# Fitting a minibinder to a DUF4142 protein

This site posed a problem of mixed chemistry: across its helices, greasy and aromatic side chains lay among hydroxyls and charges. A partner had to cover the former without stranding the latter from water. The target was a DUF4142 domain-containing protein from Deferribacter, possibly just one domain of it. All structures and shifts in binding came from computation, not experiment.

Target sequence: MKKFIIVIIFLIQTTIYSYADMNSMTDALSTFITSDLLSSYATINTVADLYEYGHYDNDKTLNLISVQDALIDQKQQSIKKLIDSDDFVGEDVQFGYDLIQTYGFMKQEIKYFYDYMKNRNDQNAVKNFHYFREKAWSNIQRLLDLK

Starting binder: MSLREASQKALKKVAPAFMLGLISAARILAGDSEEVNKMLDEIEKKVKNGEGTLEEQLKLYDEAYEKIPAEEPPALAEIFASNE

Predicted starting complex, target first:
Amino acid sequence: MKKFIIVIIFLIQTTIYSYADMNSMTDALSTFITSDLLSSYATINTVADLYEYGHYDNDKTLNLISVQDALIDQKQQSIKKLIDSDDFVGEDVQFGYDLIQTYGFMKQEIKYFYDYMKNRNDQNAVKNFHYFREKAWSNIQRLLDLK
Amino acid sequence: MSLREASQKALKKVAPAFMLGLISAARILAGDSEEVNKMLDEIEKKVKNGEGTLEEQLKLYDEAYEKIPAEEPPALAEIFASNE
């Protein structure tokens, strides 16, 4: 009788603790994801505009953009590791792939921004920069349900 | 709760800081423009008071951004409204 009741109490406490940990980690990770999607997008495009308006020179612009380029690589790799490790299940797997795709569009945006910096008259670079910026933003709007 | 759903909920907490960051960048571009800086002041007030959705605030931001003085149309500008 007493041993059975103690086991039930222990199981209830373990379940509650485990559930709280998962919710707390999801809340933290979701905050980082939302913040990073928005700040990565805004940083790339704000730096590009500050360069175009002449507030940033080539060296400062390249330094700031290359940091974003490298950070995107690490973020995509980290998300891929989570997907491959089976830590994601159900619709979280698809969300992980959608994040990788969105960061991929930002990386393409950066690629064509480098081409624009090499030649301010490169109309192909301008066209592709806008295309991938729009693809990235459209994904961010869809994933975060911006209204 | 899925990670996507949690991220959508987190947007309410993240959006004000995001908007204040955008406004700060736009003030640099606007320089001494009284018209643009006044528009940005109104958006900042709405952000701090929690008035309107992020989408509504971004629309006002794009309107202010379009009025930033430039001798030539910028090739790369228009961050948020281009999907219409």

Each mutant was made from, and compared with, the best design so far, called the template.

## 1. A70→E

A70→E ranked worse, and the template stayed. In a binder loop, alanine had only grazed the target's Y53. Glutamate leaned against that ring, but binder L76 lost its backbone hydrogen bond to the target's E52, and other contacts slipped. The added touch apparently did not cover those losses.

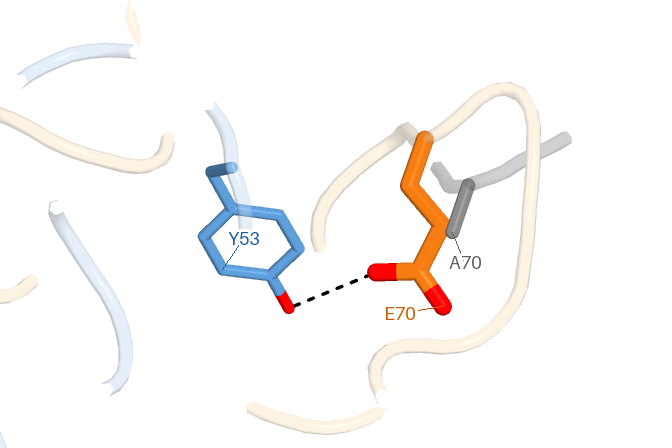
A70→E beside the target's Y53, with the old side chain gray, the new one orange and target residues blue. In every panel, a dashed line is a polar contact in that particular model; the text counts only contacts that most of the models share.

## 2. A10→S

A10→S was predicted to boost binding and became the template. On the binder's first helix, alanine had scarcely reached the target's S30, T31 and T34. Serine hydrogen-bonded to S30 and T31, suggesting that a small hydroxyl suited this hydroxyl-rich patch.

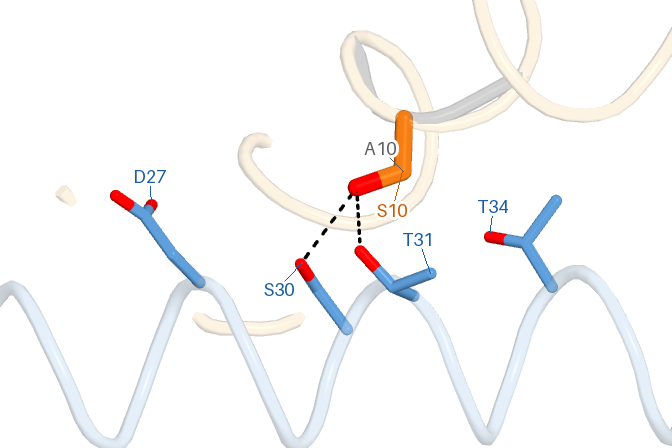
A10→S with the target's D27, S30, T31 and T34.

## 3. A77→P

With A77→P, the modelled interaction got weaker, so alanine remained. This loop residue had brushed the target's D49, E52, Y53 and R133, whereas proline made no lasting contact. Proline restricts the backbone and lacks an amide hydrogen, either of which may have disturbed the loop.

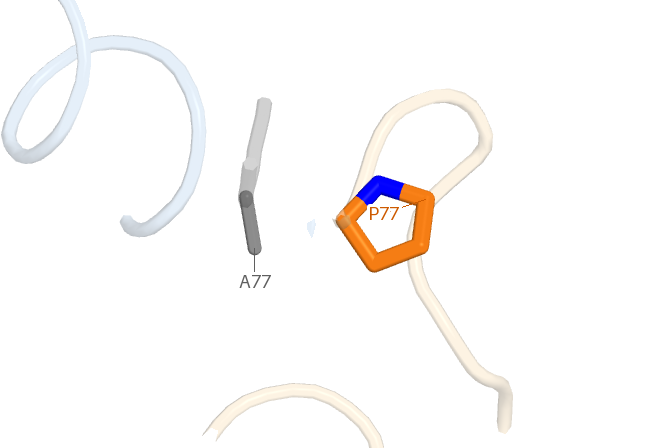
A77→P, with the old binder overlaid on the new pose and no target residue near enough to draw.

## 4. E78→F

E78→F was computed to be highly favorable and was carried forward. Glutamate, in the same loop, had offered only a backbone hydrogen bond to the target's R133. Phenylalanine nestled against the target's Y41, A42, N45 and R133, while its backbone bonded to D49. Binder F18 also gained contact with the target's A42 and W137. Filling this space with a nonpolar ring probably outweighed the backbone bonds lost by binder L76 and I79.

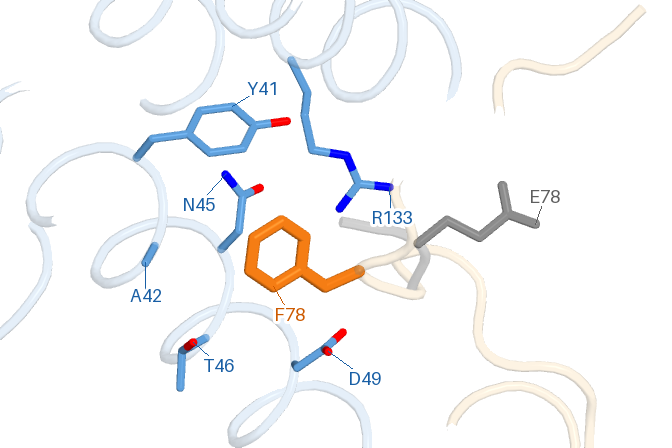
E78→F among the target's Y41, A42, N45, T46, D49 and R133.

## 5. L54→I

L54→I was predicted to diminish binding and was dropped. Both isomers, on the binder's third helix, touched the target's L146. The contacts did not explain the difference.

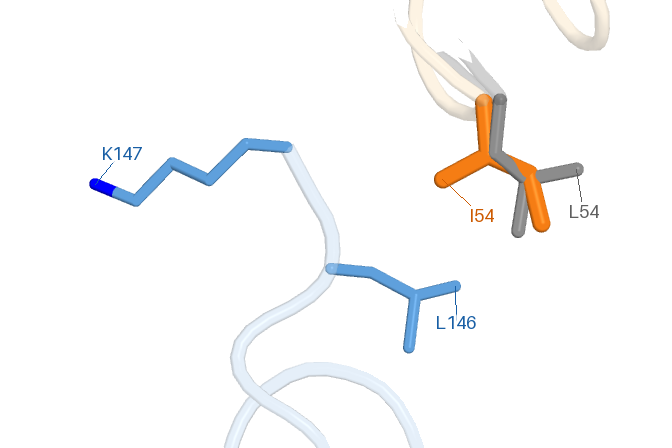
L54→I near the target's L146 and K147.

## 6. L3→F

L3→F ranked worse, leaving leucine in place. Early in the first helix, both side chains met the target's T26, L29, F88, D92 and F95. The mutant added a backbone bond to the target's S30, but binder S10 lost its bond to that residue and binder R4 left the target's L143. The larger ring may have nudged the helix aside.

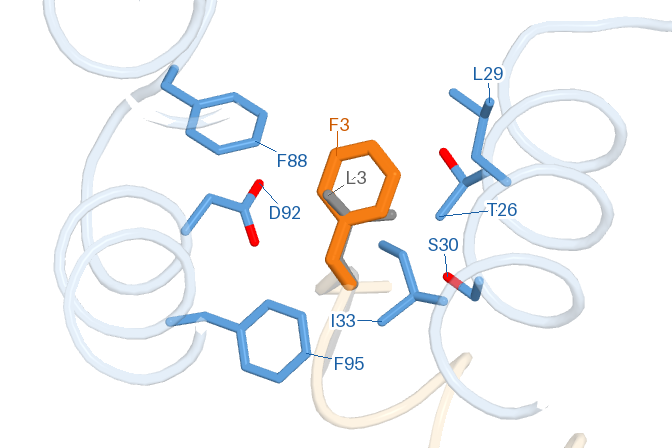
L3→F among the target's T26, L29, S30, I33, F88, D92 and F95.

## 7. S7→F

S7→F was computed to be unfavorable and was not kept. On the same helix, phenylalanine preserved serine's backbone bond to the target's T34 and reached its I33, L37, F95, L143 and L144. That looked like a good hydrophobic match, yet binder R4 again lost contact with L143. Crowding was one possible cause.

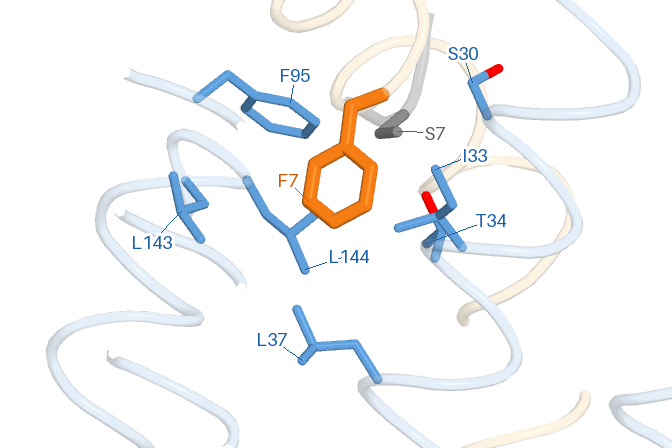
S7→F with the target's I33, T34, L37, F95, L143 and L144.

## 8. A75→V

The modelled interaction weakened with A75→V, and the template stood. Valine retained this loop position's backbone bonds to the target's E52 and H130 and its contact with V126, but lost alanine's contact with Y116. A branched side chain perhaps fitted less closely.

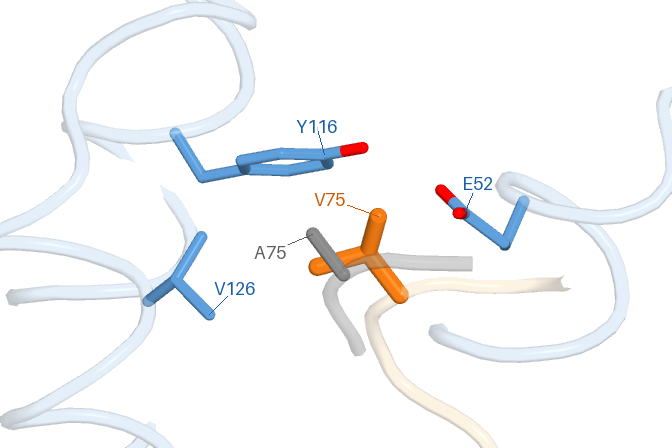
A75→V beside the target's E52, Y116 and V126.

## 9. I68→V

I68→V ranked worse and was set aside. Both residues rested on the target's Y53 from a binder loop, but in the mutant, binder Y65 no longer lay against the target's D49, and binder L76 lost its backbone bond to the target's R133. Isoleucine's extra carbon may have helped brace the region.

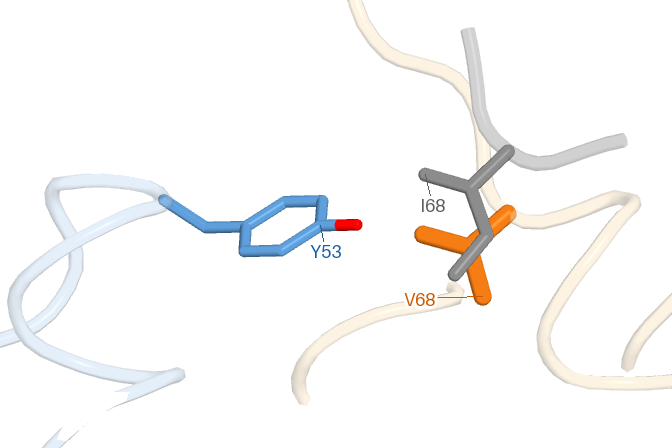
I68→V next to the target's Y53.

## 10. F18→M

F18→M was predicted to diminish binding sharply, so phenylalanine stayed. From the first helix, its ring had spanned the target's L38, A42 and W137, while methionine reached only L38. A flexible chain seemed a poor substitute for a broad, rigid face.

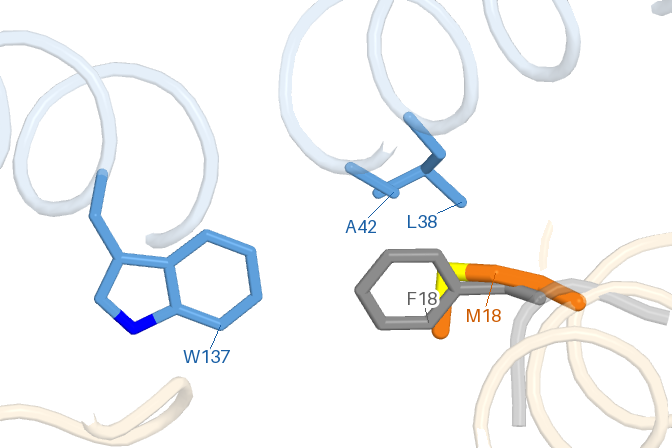
F18→M with the target's L38, A42 and W137.

## 11. F80→V

F80→V ranked far worse and was discarded. This loop phenylalanine had touched the target's Y41 and W137. Valine still met W137 and added a backbone bond to it, but lost Y41. Bridging both aromatics probably mattered more than the new bond.

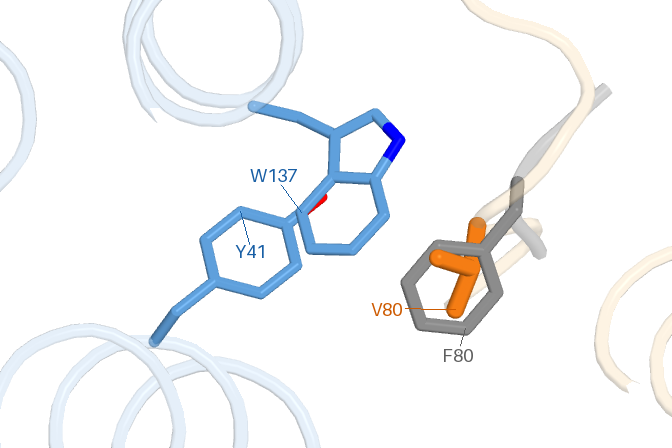
F80→V by the target's Y41 and W137.

## 12. L76→R

L76→R was computed to be strongly unfavorable, and leucine was retained. It had reached from the loop into the target's F113, Y116 and F129, with its backbone bonded to R133. Arginine lost all of this and merely skimmed the target's H130 and R133. Burying a charge in that aromatic pocket, near another arginine, was probably too costly.

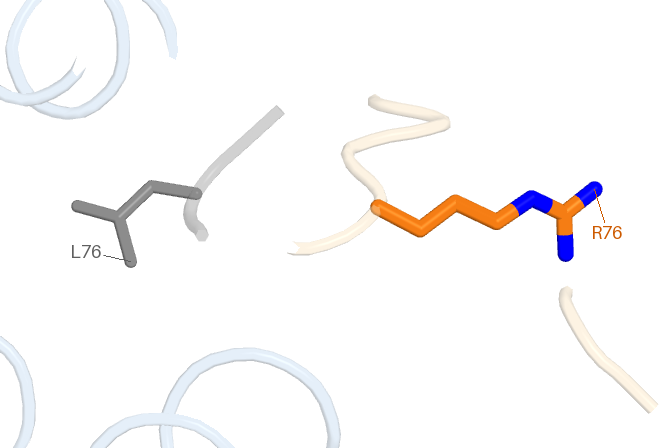
L76→R, with the old binder superimposed on the new pose and no target residue close enough to show.

## 13. F78→Y

F78→Y made the modelled interaction much weaker, leaving the template unchanged. Tyrosine lost phenylalanine's hold on the target's Y41 and A42 and only brushed its N45, D49 and R133. The space may have offered neither room nor a partner for the added hydroxyl, so aromatic character alone seemed insufficient.

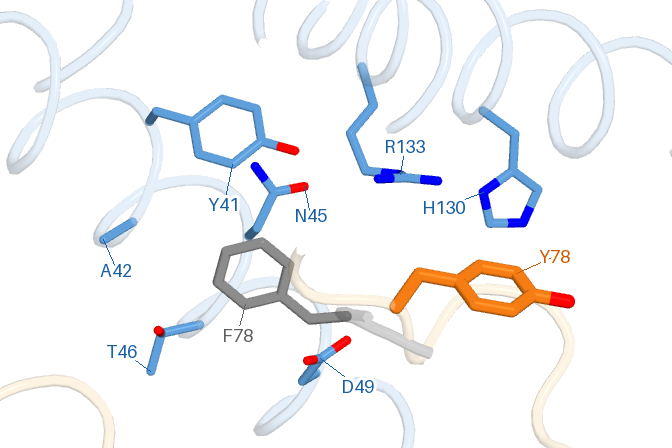
F78→Y amid the target's Y41, A42, N45, T46, D49, H130 and R133.

## 14. F78→A

F78→A ranked far worse and went no further. The ring's contacts gave way to a backbone bond with the target's R133, which binder L76 and A77 stopped bonding to. A methyl group was presumably too small to fill the space or steady the loop.

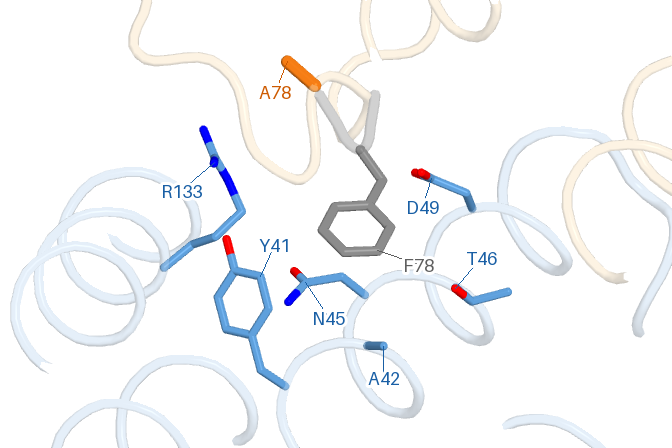
F78→A with the target's Y41, A42, N45, T46, D49 and R133.

## 15. F78→K

F78→K was predicted to diminish binding and was not adopted. Lysine likewise traded the ring's contacts for a backbone bond to the target's R133. Binder L76 and I79 regained backbone bonds to the target's E52 and Y41, respectively, which perhaps softened the loss.

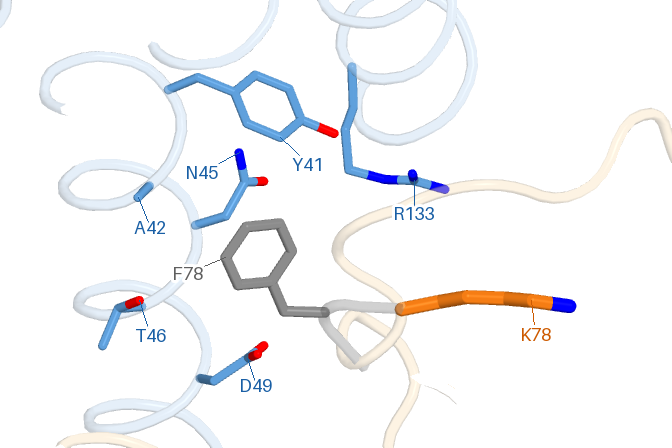
F78→K near the target's Y41, A42, N45, T46, D49 and R133.

## 16. F78→S

F78→S was computed to be very unfavorable, and phenylalanine remained. Serine kept the backbone bond to the target's D49 but none of the ring's contacts, and binder L76 and A77 again let go of the target's R133. The benefit of F78 therefore seemed to come mainly from its side chain.

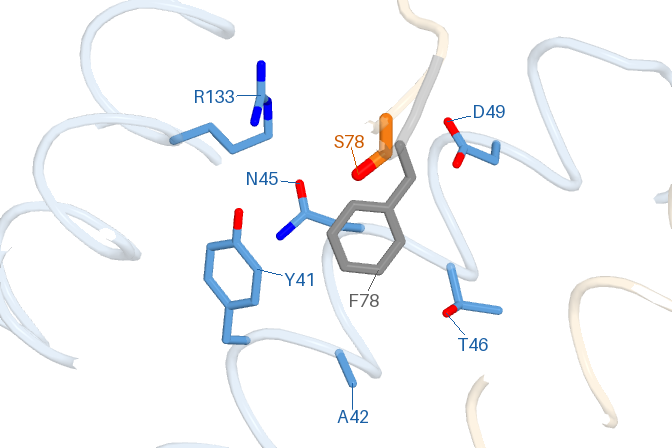
F78→S alongside the target's Y41, A42, N45, T46, D49 and R133.

## 17. A25→H

With A25→H, the modelled interaction got stronger, and the mutant became the template. On the first helix, alanine had touched only the target's T46. Histidine also reached its D49 and L50 and hydrogen-bonded to D49, although binder I28 and L29 lost contacts there. Imidazole plausibly suited this spot by offering a flat face to the leucine and a hydrogen-bond donor to the carboxylate.

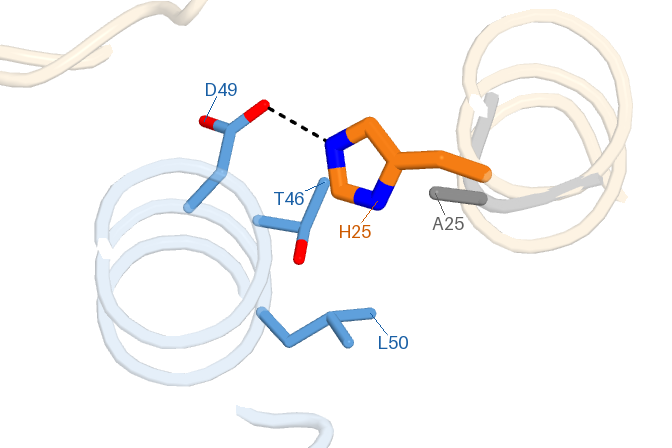
A25→H against the target's T46, D49 and L50.

## What the predictions favored

The best design combined A10→S, E78→F and A25→H. It ranked far better than the start, with a confidently predicted interface.

Final binder: MSLREASQKSLKKVAPAFMLGLISHARILAGDSEEVNKMLDEIEKKVKNGEGTLEEQLKLYDEAYEKIPAEEPPALAFIFASNE

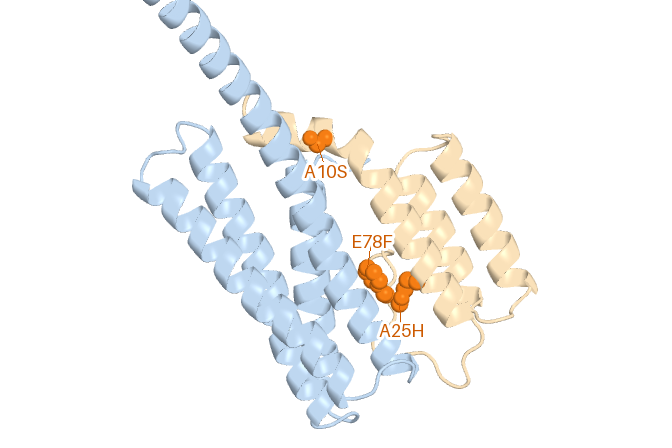
The whole final complex, with the target pale blue, the binder pale orange and side chains that differ from the start as orange spheres.

The predictions favored well-fitted nonpolar anchors. Binder F78 lay against the target's Y41, A42 and N45, and binder L76 sat among its F113, Y116 and F129. Binder F18 spanned the target's L38, A42 and W137, while binder F80 bridged its Y41 and W137. Polar partners were favored at binder position 10, with serine facing the target's S30 and T31, and at position 25, with histidine facing its D49.

The models argued against shrinking or loosening the phenylalanine anchors, placing charge at binder positions 70, 76 or 78, and using tyrosine at 78 or proline at 77. They also disfavored added bulk at 3, 7 and 75, and preferred leucine at 54 and isoleucine at 68 to their close relatives. Extra contacts alone did not guarantee stronger predicted binding.